Substitutions in an antibody Fv directed at a Veillonella DUF4406 protein

The target was a DUF4406 domain-containing protein from Veillonella, possibly a single domain of it: MKLIYVAHPYGGDPDNLENIKKLINDLTIDYPDDYVFISPVPLWEEAYRVMDYMPGMDKCLELLSRCDELWLAHNWHESRGCMIEYGYALGAELPIRYQSNNNRLEFKEWAND

The starting Fv, with heavy (H:) and light (L:) chains each numbered sequentially and target residues left unprefixed, was: VH: EVQLVESGGGLVQPGGSLRLSCAASEFTFNIYFMSWVRQAPGKGLEWVSVILPRGPTFYADSVKGRFTISRDNSKNTLYLQMNSLRAEDTGVYYCARISGFYFDYWGQGTLVTVSS VL: DIQMTQSPSSLSASVGDRVTITCQASQDIGYALNWYQQKPGKAPKLLIFDASKLYTGVPSRFSASGSGTDFTFTISSLQPEDIATYYCHQGLTSPDTFGQGTRLEIK

Structure prediction before any mutation:
Amino acid sequence: MKLIYVAHPYGGDPDNLENIKKLINDLTIDYPDDYVFISPVPLWEEAYRVMDYMPGMDKCLELLSRCDELWLAHNWHESRGCMIEYGYALGAELPIRYQSNNNRLEFKEWAND
Amino acid sequence: EVQLVESGGGLVQPGGSLRLSCAASEFTFNIYFMSWVRQAPGKGLEWVSVILPRGPTFYADSVKGRFTISRDNSKNTLYLQMNSLRAEDTGVYYCARISGFYFDYWGQGTLVTVSS
Amino acid sequence: DIQMTQSPSSLSASVGDRVTITCQASQDIGYALNWYQQKPGKAPKLLIFDASKLYTGVPSRFSASGSGTDFTFTISSLQPEDIATYYCHQGLTSPDTFGQGTRLEIK
């Protein structure tokens, strides 16, 4: 069973948080057997509120380093954080997929090279 | 030391085209995010475009559909193809290297003048 | 787009003075705020990145602080070579945006 890091913009925006949660739930329903989907923002949401601390990029990259694949939400390009995660995955030779359409849960393979 | 050297600027009429080049040296070019940033005469800095490793590209709304960023990793060169140029595109165009959330090295810039 | 507002837009100070420039983001950008120096006729030069980290080779009289939306840049003892325009920049959210600049002169 593969652990999938889902990259999605956040920037402290409550709408992005709800969108991330919905995406994770929808993916889990559509791929029930082969994947575990994780995003750092819902994972650390309560710690951020209690400790008034936002997870830094170093923590996000540590989590990504332990995942099997990177999957990019359709709007990932709006966030430098997602771009940095993309750059890490390329250097670590992690498989990358991307969502070409917000209305679909289909993630396509990113061409290596 | 990292070096970025822009070229290809000049005088062009509205509606014309120019192709800017940025020669990169002294670093592993193909793994870096690269950007164009411009500055109109007497004005501030405006981000234009970014290219990621292996080619994803993104643009400011003001240039989208008219400008194309590209790179040739075998020549360590970044490009900006500028079509349908307008007077408001006039300015100095800088090539910049991205590290994390910032531009750590900048070229000297090349001047683009769009004037009728 | 994230608006970056610098204050003041210009200032004059004497050699040895402490100079402070502020930058405010229209929404939370965490620590993704950077400061650049641009001397007349030259390219911008990175001074401070990630809100407070001094870039290699930059004199220790330059410092900065802040997070979220409010950021401060300080020159502790102004030198003649510090005549320049200073820009803040957010690199978190596309498009990258810059403050309008602060022109610093010595008098």

All structures, and all judgments of whether binding rose, fell or held steady, came from computation rather than measurement.

The first variant carried H:R54->G in CDR-H2, where the arginine had rested against L90 and N112. The substitution was predicted to stabilize the complex, and the variant became the template. Glycine only grazed Y86, L90 and N112, while nearby H:P56 gained contact with W76. Removing a long side chain may have let the loop settle closer to the target.

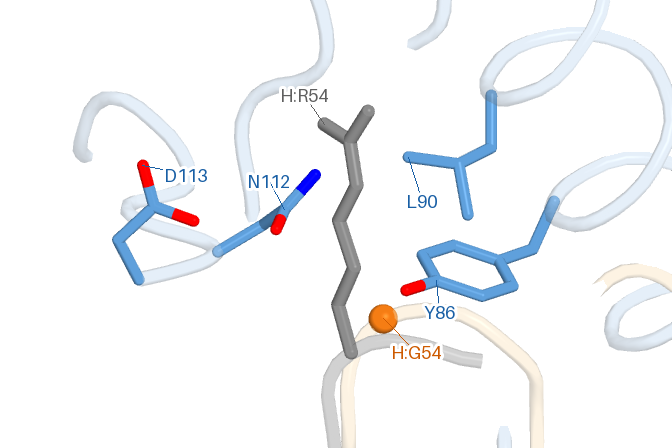
H:R54->G near Y86, L90, N112 and D113, with the old side chain gray, the new one orange and target residues blue. Here and below, any dashes link polar atoms that lie close in one sampled model; the description keeps to bonds found in a majority of the models.

H:F58->Q and H:G100->V were made together. The phenylalanine had packed against W76, H77 and M83, and the glycine backbone in CDR-H3 had hydrogen-bonded to R80. The predicted effect was strongly negative. No reliable pose emerged, so any explanation is tentative: glutamine may have replaced the ring poorly, or a branched valine may have cramped the loop.

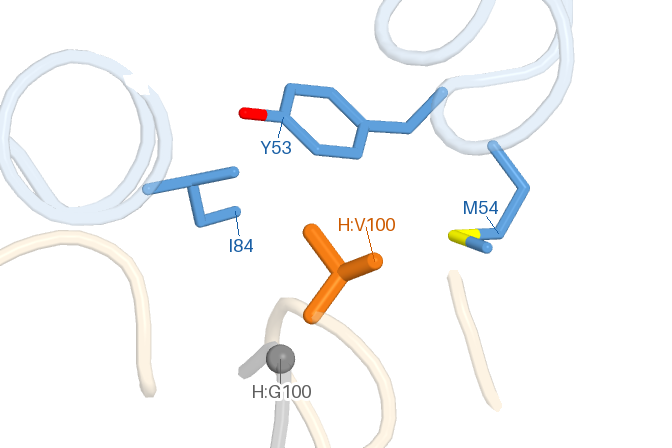
H:G100->V with Y53, M54 and I84.

H:G100->R altered the same glycine and was paired with L:G30->F, at a CDR-L1 position with no steady contact. This variant ranked higher and became the template. Arginine kept the backbone bond to R80, lay against M57 and I84, and formed a salt bridge with D58. The new phenylalanine covered Y10, G11 and M54, while H:P56 lost W76. Both side chains occupied previously unused surface, and either or both could have supplied the gain.

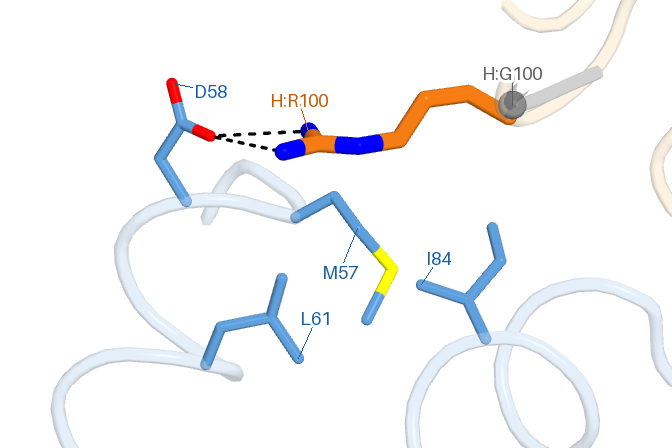
H:G100->R with M57, D58, L61 and I84.

H:F33->L replaced a CDR-H1 ring that touched R80, M83 and I84, while H:R100->L replaced the partner of D58. The pair was predicted to diminish binding. H:L33 reached only M83, and H:L100 kept the nonpolar contacts and backbone bond but could form no salt bridge. H:P53 also lost its hydrogen bond to Y86, and L:D28 came close to the like-charged D52. Reduced packing and poorer charge pairing probably both contributed.

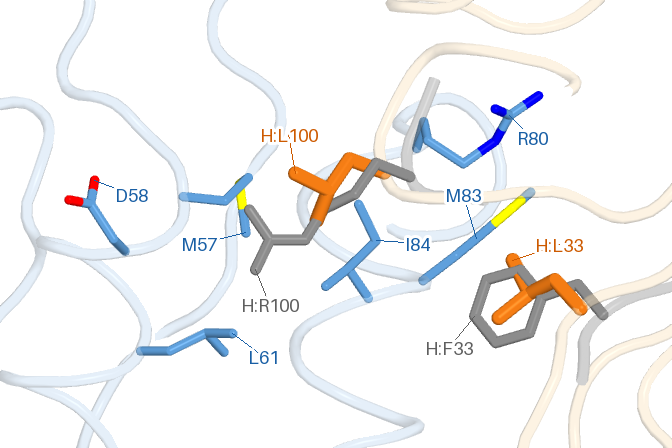
H:R100->L and H:F33->L with M57, D58, L61, R80, M83 and I84.

The same positions were then changed by H:F33->K and H:R100->G, removing the ring from R80, M83 and I84 and the arginine from M57, D58 and I84. The variant ranked far lower and could not be placed with confidence. Lysine would have brought positive charge to a largely nonpolar site beside R80, and glycine would have left the arginine's site empty.

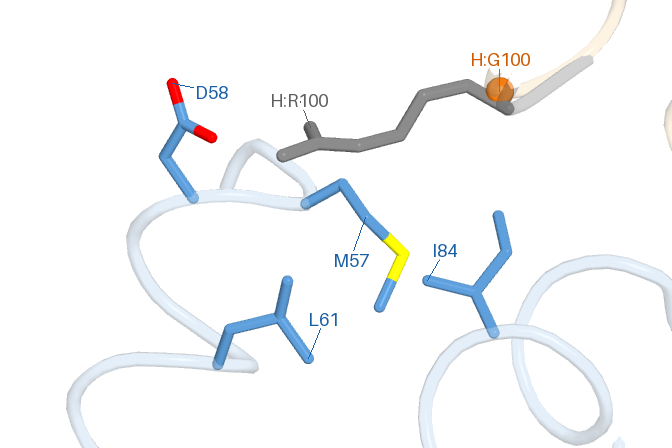
H:R100->G laid onto the earlier design's pose, with M57, D58, L61 and I84.

H:P53->L was combined with L:L92->Y in CDR-L3. The proline backbone had bonded to Y86, and the light-chain leucine had touched G11 and shared a backbone hydrogen bond with R80. These substitutions were predicted to destabilize the complex severely. Both positions nevertheless kept their interactions, although H:F33 shifted from R80 and I84 toward G87. Tyrosine may have been too bulky, but the contacts did not explain so large a loss.

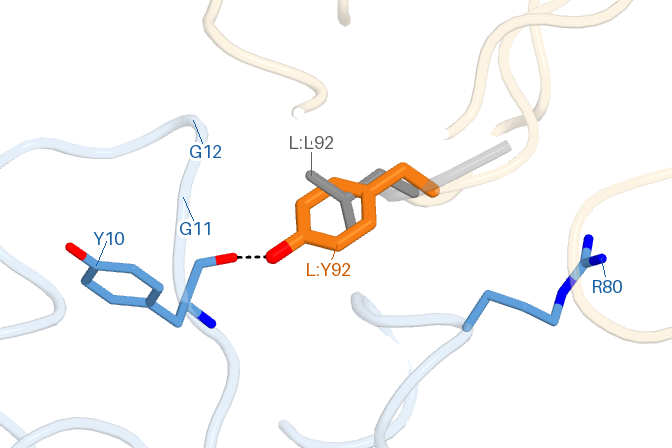
L:L92->Y with Y10, G11, G12 and R80.

H:L52->W and H:F58->E changed neighboring residues that both packed against W76 and M83, with the leucine also reaching Y86 and the phenylalanine H77. Binding was predicted to diminish sharply, and no credible pose was found. Tryptophan may have overfilled the site, while glutamate would have put a charge against nonpolar surface.

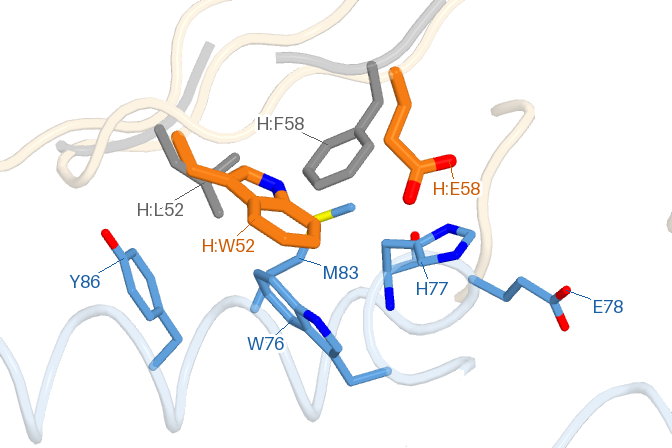
H:L52->W and H:F58->E laid onto the earlier design's pose, with W76, H77, E78, M83 and Y86.

H:N30->S, at a position without steady contact, accompanied H:R100->G, which removed the side chain spanning M57, D58 and I84. The predicted effect was negative. Serine made no steady contact either, and glycine retained only the backbone bond to R80. The loss therefore most likely came from the arginine's missing packing and salt bridge.

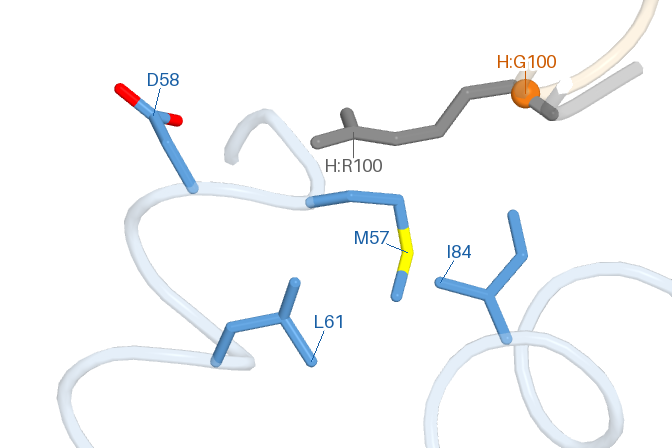
H:R100->G with M57, D58, L61 and I84.

H:R100->F and L:D96->Q replaced residues that formed salt bridges with D58 and R80, respectively. This variant fell far below the template in rank and had no dependable pose. Neither neutral replacement could form an ion pair, which suggested that charge complementarity mattered, although the two effects could not be separated.

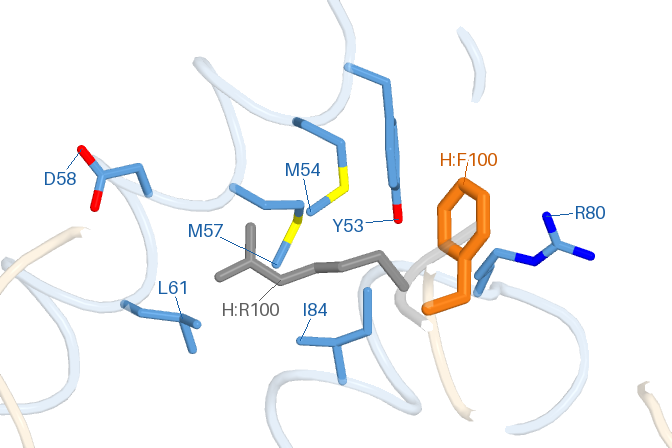
H:R100->F with Y53, M54, M57, D58, L61, R80 and I84.

H:F101->I was tried alone, at a CDR-H3 ring lying against M57, R80, G81 and I84. It was predicted to destabilize the complex. Isoleucine kept only R80 among these and picked up Y53. The light chain also shifted: L:F30 exchanged M54 for R49, and L:D28 formed a salt bridge with R49. These new contacts apparently did not make up for the flat ring's fit against the helix.

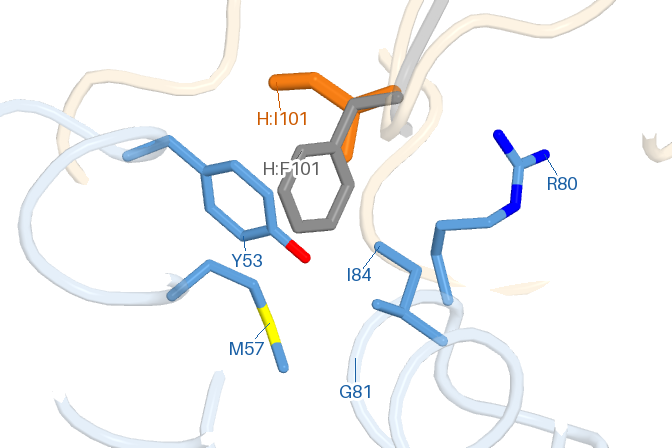
H:F101->I with Y53, M57, R80, G81 and I84.

H:F33->D, also alone, replaced the ring on R80, M83 and I84. The predicted effect was heavily negative, and the pose became uncertain. Although aspartate might have been expected to pair with R80, a short, charged side chain was probably a poor cover for methionine and isoleucine.

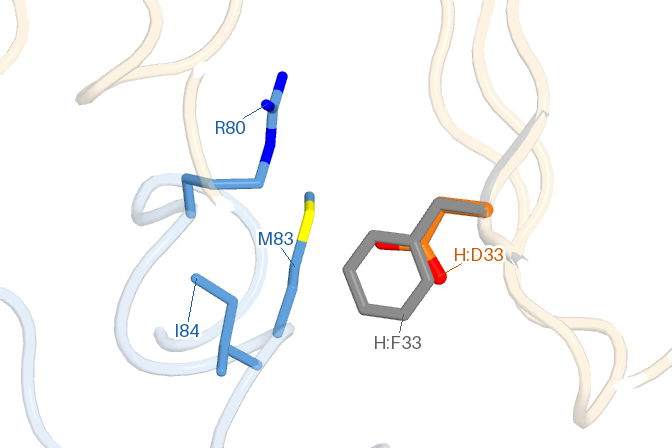
H:F33->D laid onto the earlier design's pose, with R80, M83 and I84.

H:L52->F changed the leucine on W76, M83 and Y86, and L:Y31->R changed a tyrosine that only brushed P55, G56 and M57. The variant ranked much lower. Phenylalanine kept the leucine's partners and arginine found no steady contact, while H:F33 lost R80 and I84, and H:F58 lost M83. The larger residue at H:52 may have displaced its neighbors, but a cost from the light-chain substitution could not be excluded.

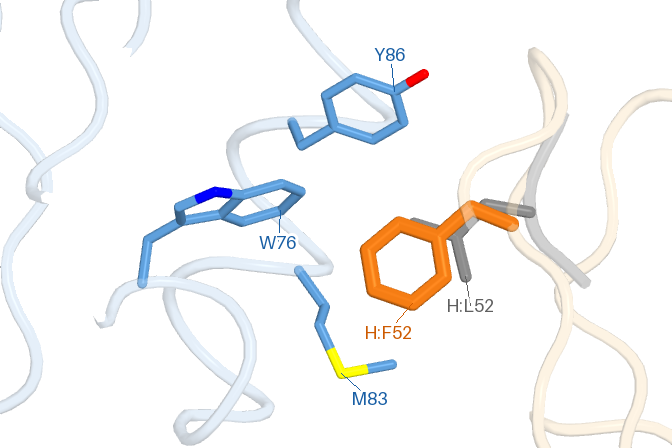
H:L52->F with W76, M83 and Y86.

L:D28->V replaced an aspartate at the fringe of G11, G12 and Y48. With it came L:L92->N, at the leucine that touched G11 and bonded to the R80 backbone. The pair was predicted to boost binding and was carried into the template. L:V28 made a backbone hydrogen bond with G12, and L:N92 kept the bond to R80 while releasing G11. CDR-L1 may have fitted more closely against this glycine-rich target loop, though neither substitution was tested alone.

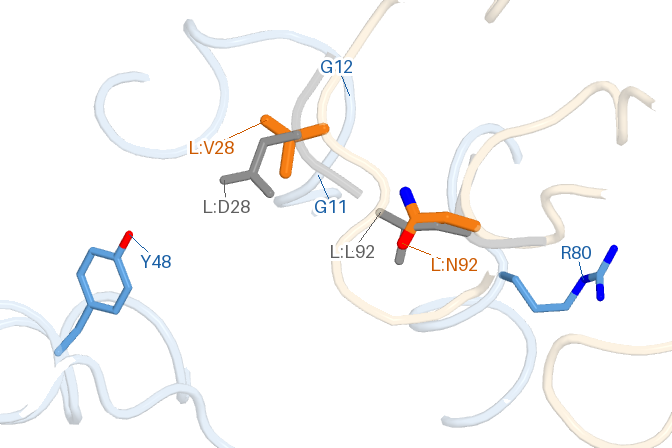
L:L92->N and L:D28->V with G11, G12, Y48 and R80.

H:G54->N altered a glycine whose backbone now bonded to that of D113, and H:F58->G removed the ring from W76, H77 and M83. A large destabilization of the complex was predicted. Asparagine touched L90 but lost the D113 bond, and H:G58 made no steady contact. Uncovering the patch around W76 was a plausible cause, as was restoring a side chain at H:54.

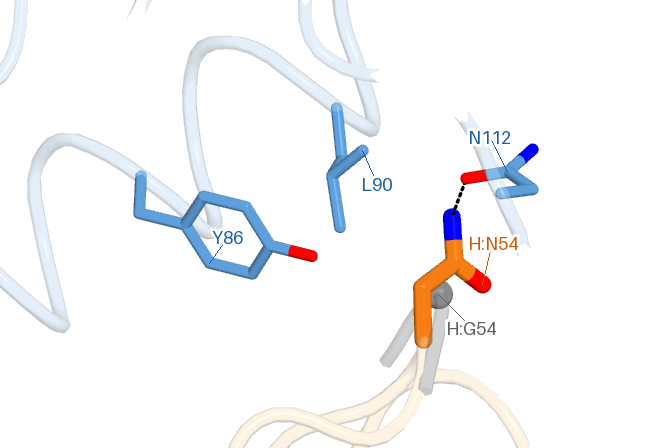
H:G54->N with Y86, L90 and N112.

H:F33->I exchanged the ring on R80, M83 and I84 for a branched aliphatic side chain. The variant ranked lower. Isoleucine made only glancing contact with M83. As with leucine earlier, hydrophobicity alone seemed insufficient without the ring's reach and shape.

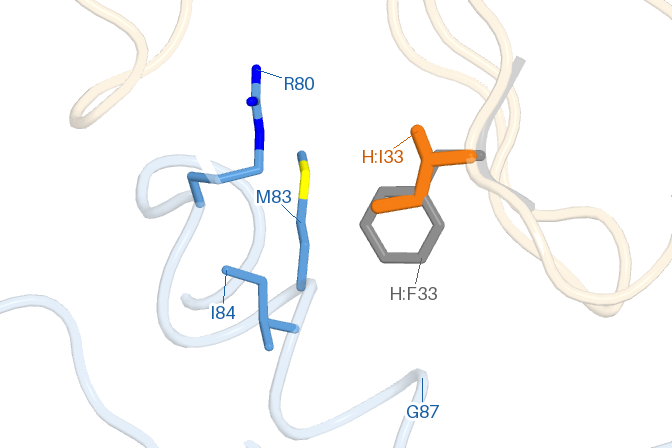
H:F33->I with R80, M83, I84 and G87.

H:P53->I replaced the proline whose backbone bonded to Y86. Binding was predicted to remain about the same, and the template was retained. Isoleucine kept the bond and added packing on G87 and L90, while H:F33 lost R80 and I84, so gain and loss may have canceled. Because the same H:F33 contacts had vanished in the much poorer variants containing H:P53->L or H:L52->F, their loss alone probably did not explain those results.

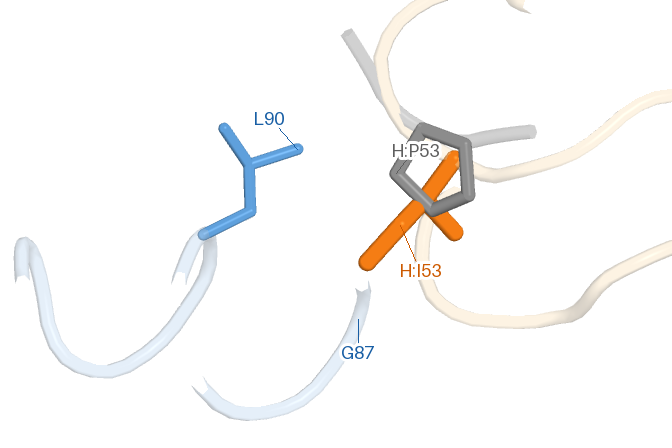
H:P53->I with G87 and L90.

The best design carried H:R54->G, H:G100->R, L:D28->V, L:G30->F and L:L92->N. It ranked far higher than the starting Fv and had a confidently predicted interface: VH: EVQLVESGGGLVQPGGSLRLSCAASEFTFNIYFMSWVRQAPGKGLEWVSVILPGGPTFYADSVKGRFTISRDNSKNTLYLQMNSLRAEDTGVYYCARISRFYFDYWGQGTLVTVSS VL: DIQMTQSPSSLSASVGDRVTITCQASQVIFYALNWYQQKPGKAPKLLIFDASKLYTGVPSRFSASGSGTDFTFTISSLQPEDIATYYCHQGNTSPDTFGQGTRLEIK

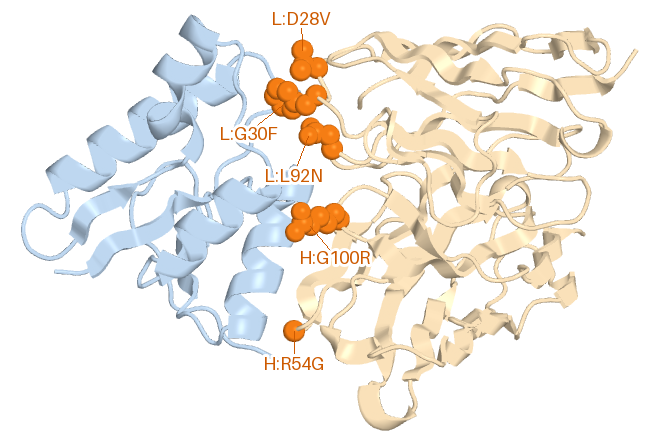
The final complex, with the target pale blue, the binder pale orange and side chains that differ from the start shown as orange spheres.

The predictions favored a binder that covered the target surface from W76 to Y86 with well-fitted nonpolar side chains. Phenylalanine was preferred at H:33 and H:101, where single substitutions gave the clearest evidence. Paired substitutions also supported keeping phenylalanine at H:58 and leucine at H:52, over W76 and M83. R80 was the hub, receiving packing from H:F33, H:I98 and H:F101, hydrogen bonds from the backbones of H:R100 and L:N92, and a salt bridge from L:D96. At H:100, arginine suited the site, offering a long stem for M57 and I84 and a charge for D58.

At the edges, the predictions favored glycine at H:54 and backbone bonds from H:P53 to Y86, L:S94 to E78 and L:V28 to G12. The best design also placed a ring at L:30 over Y10, G11 and M54, and a compact asparagine at L:92. The changes to avoid were charged or smaller replacements for the central rings, loss of the salt bridges and, less certainly, added bulk at H:52 or L:92.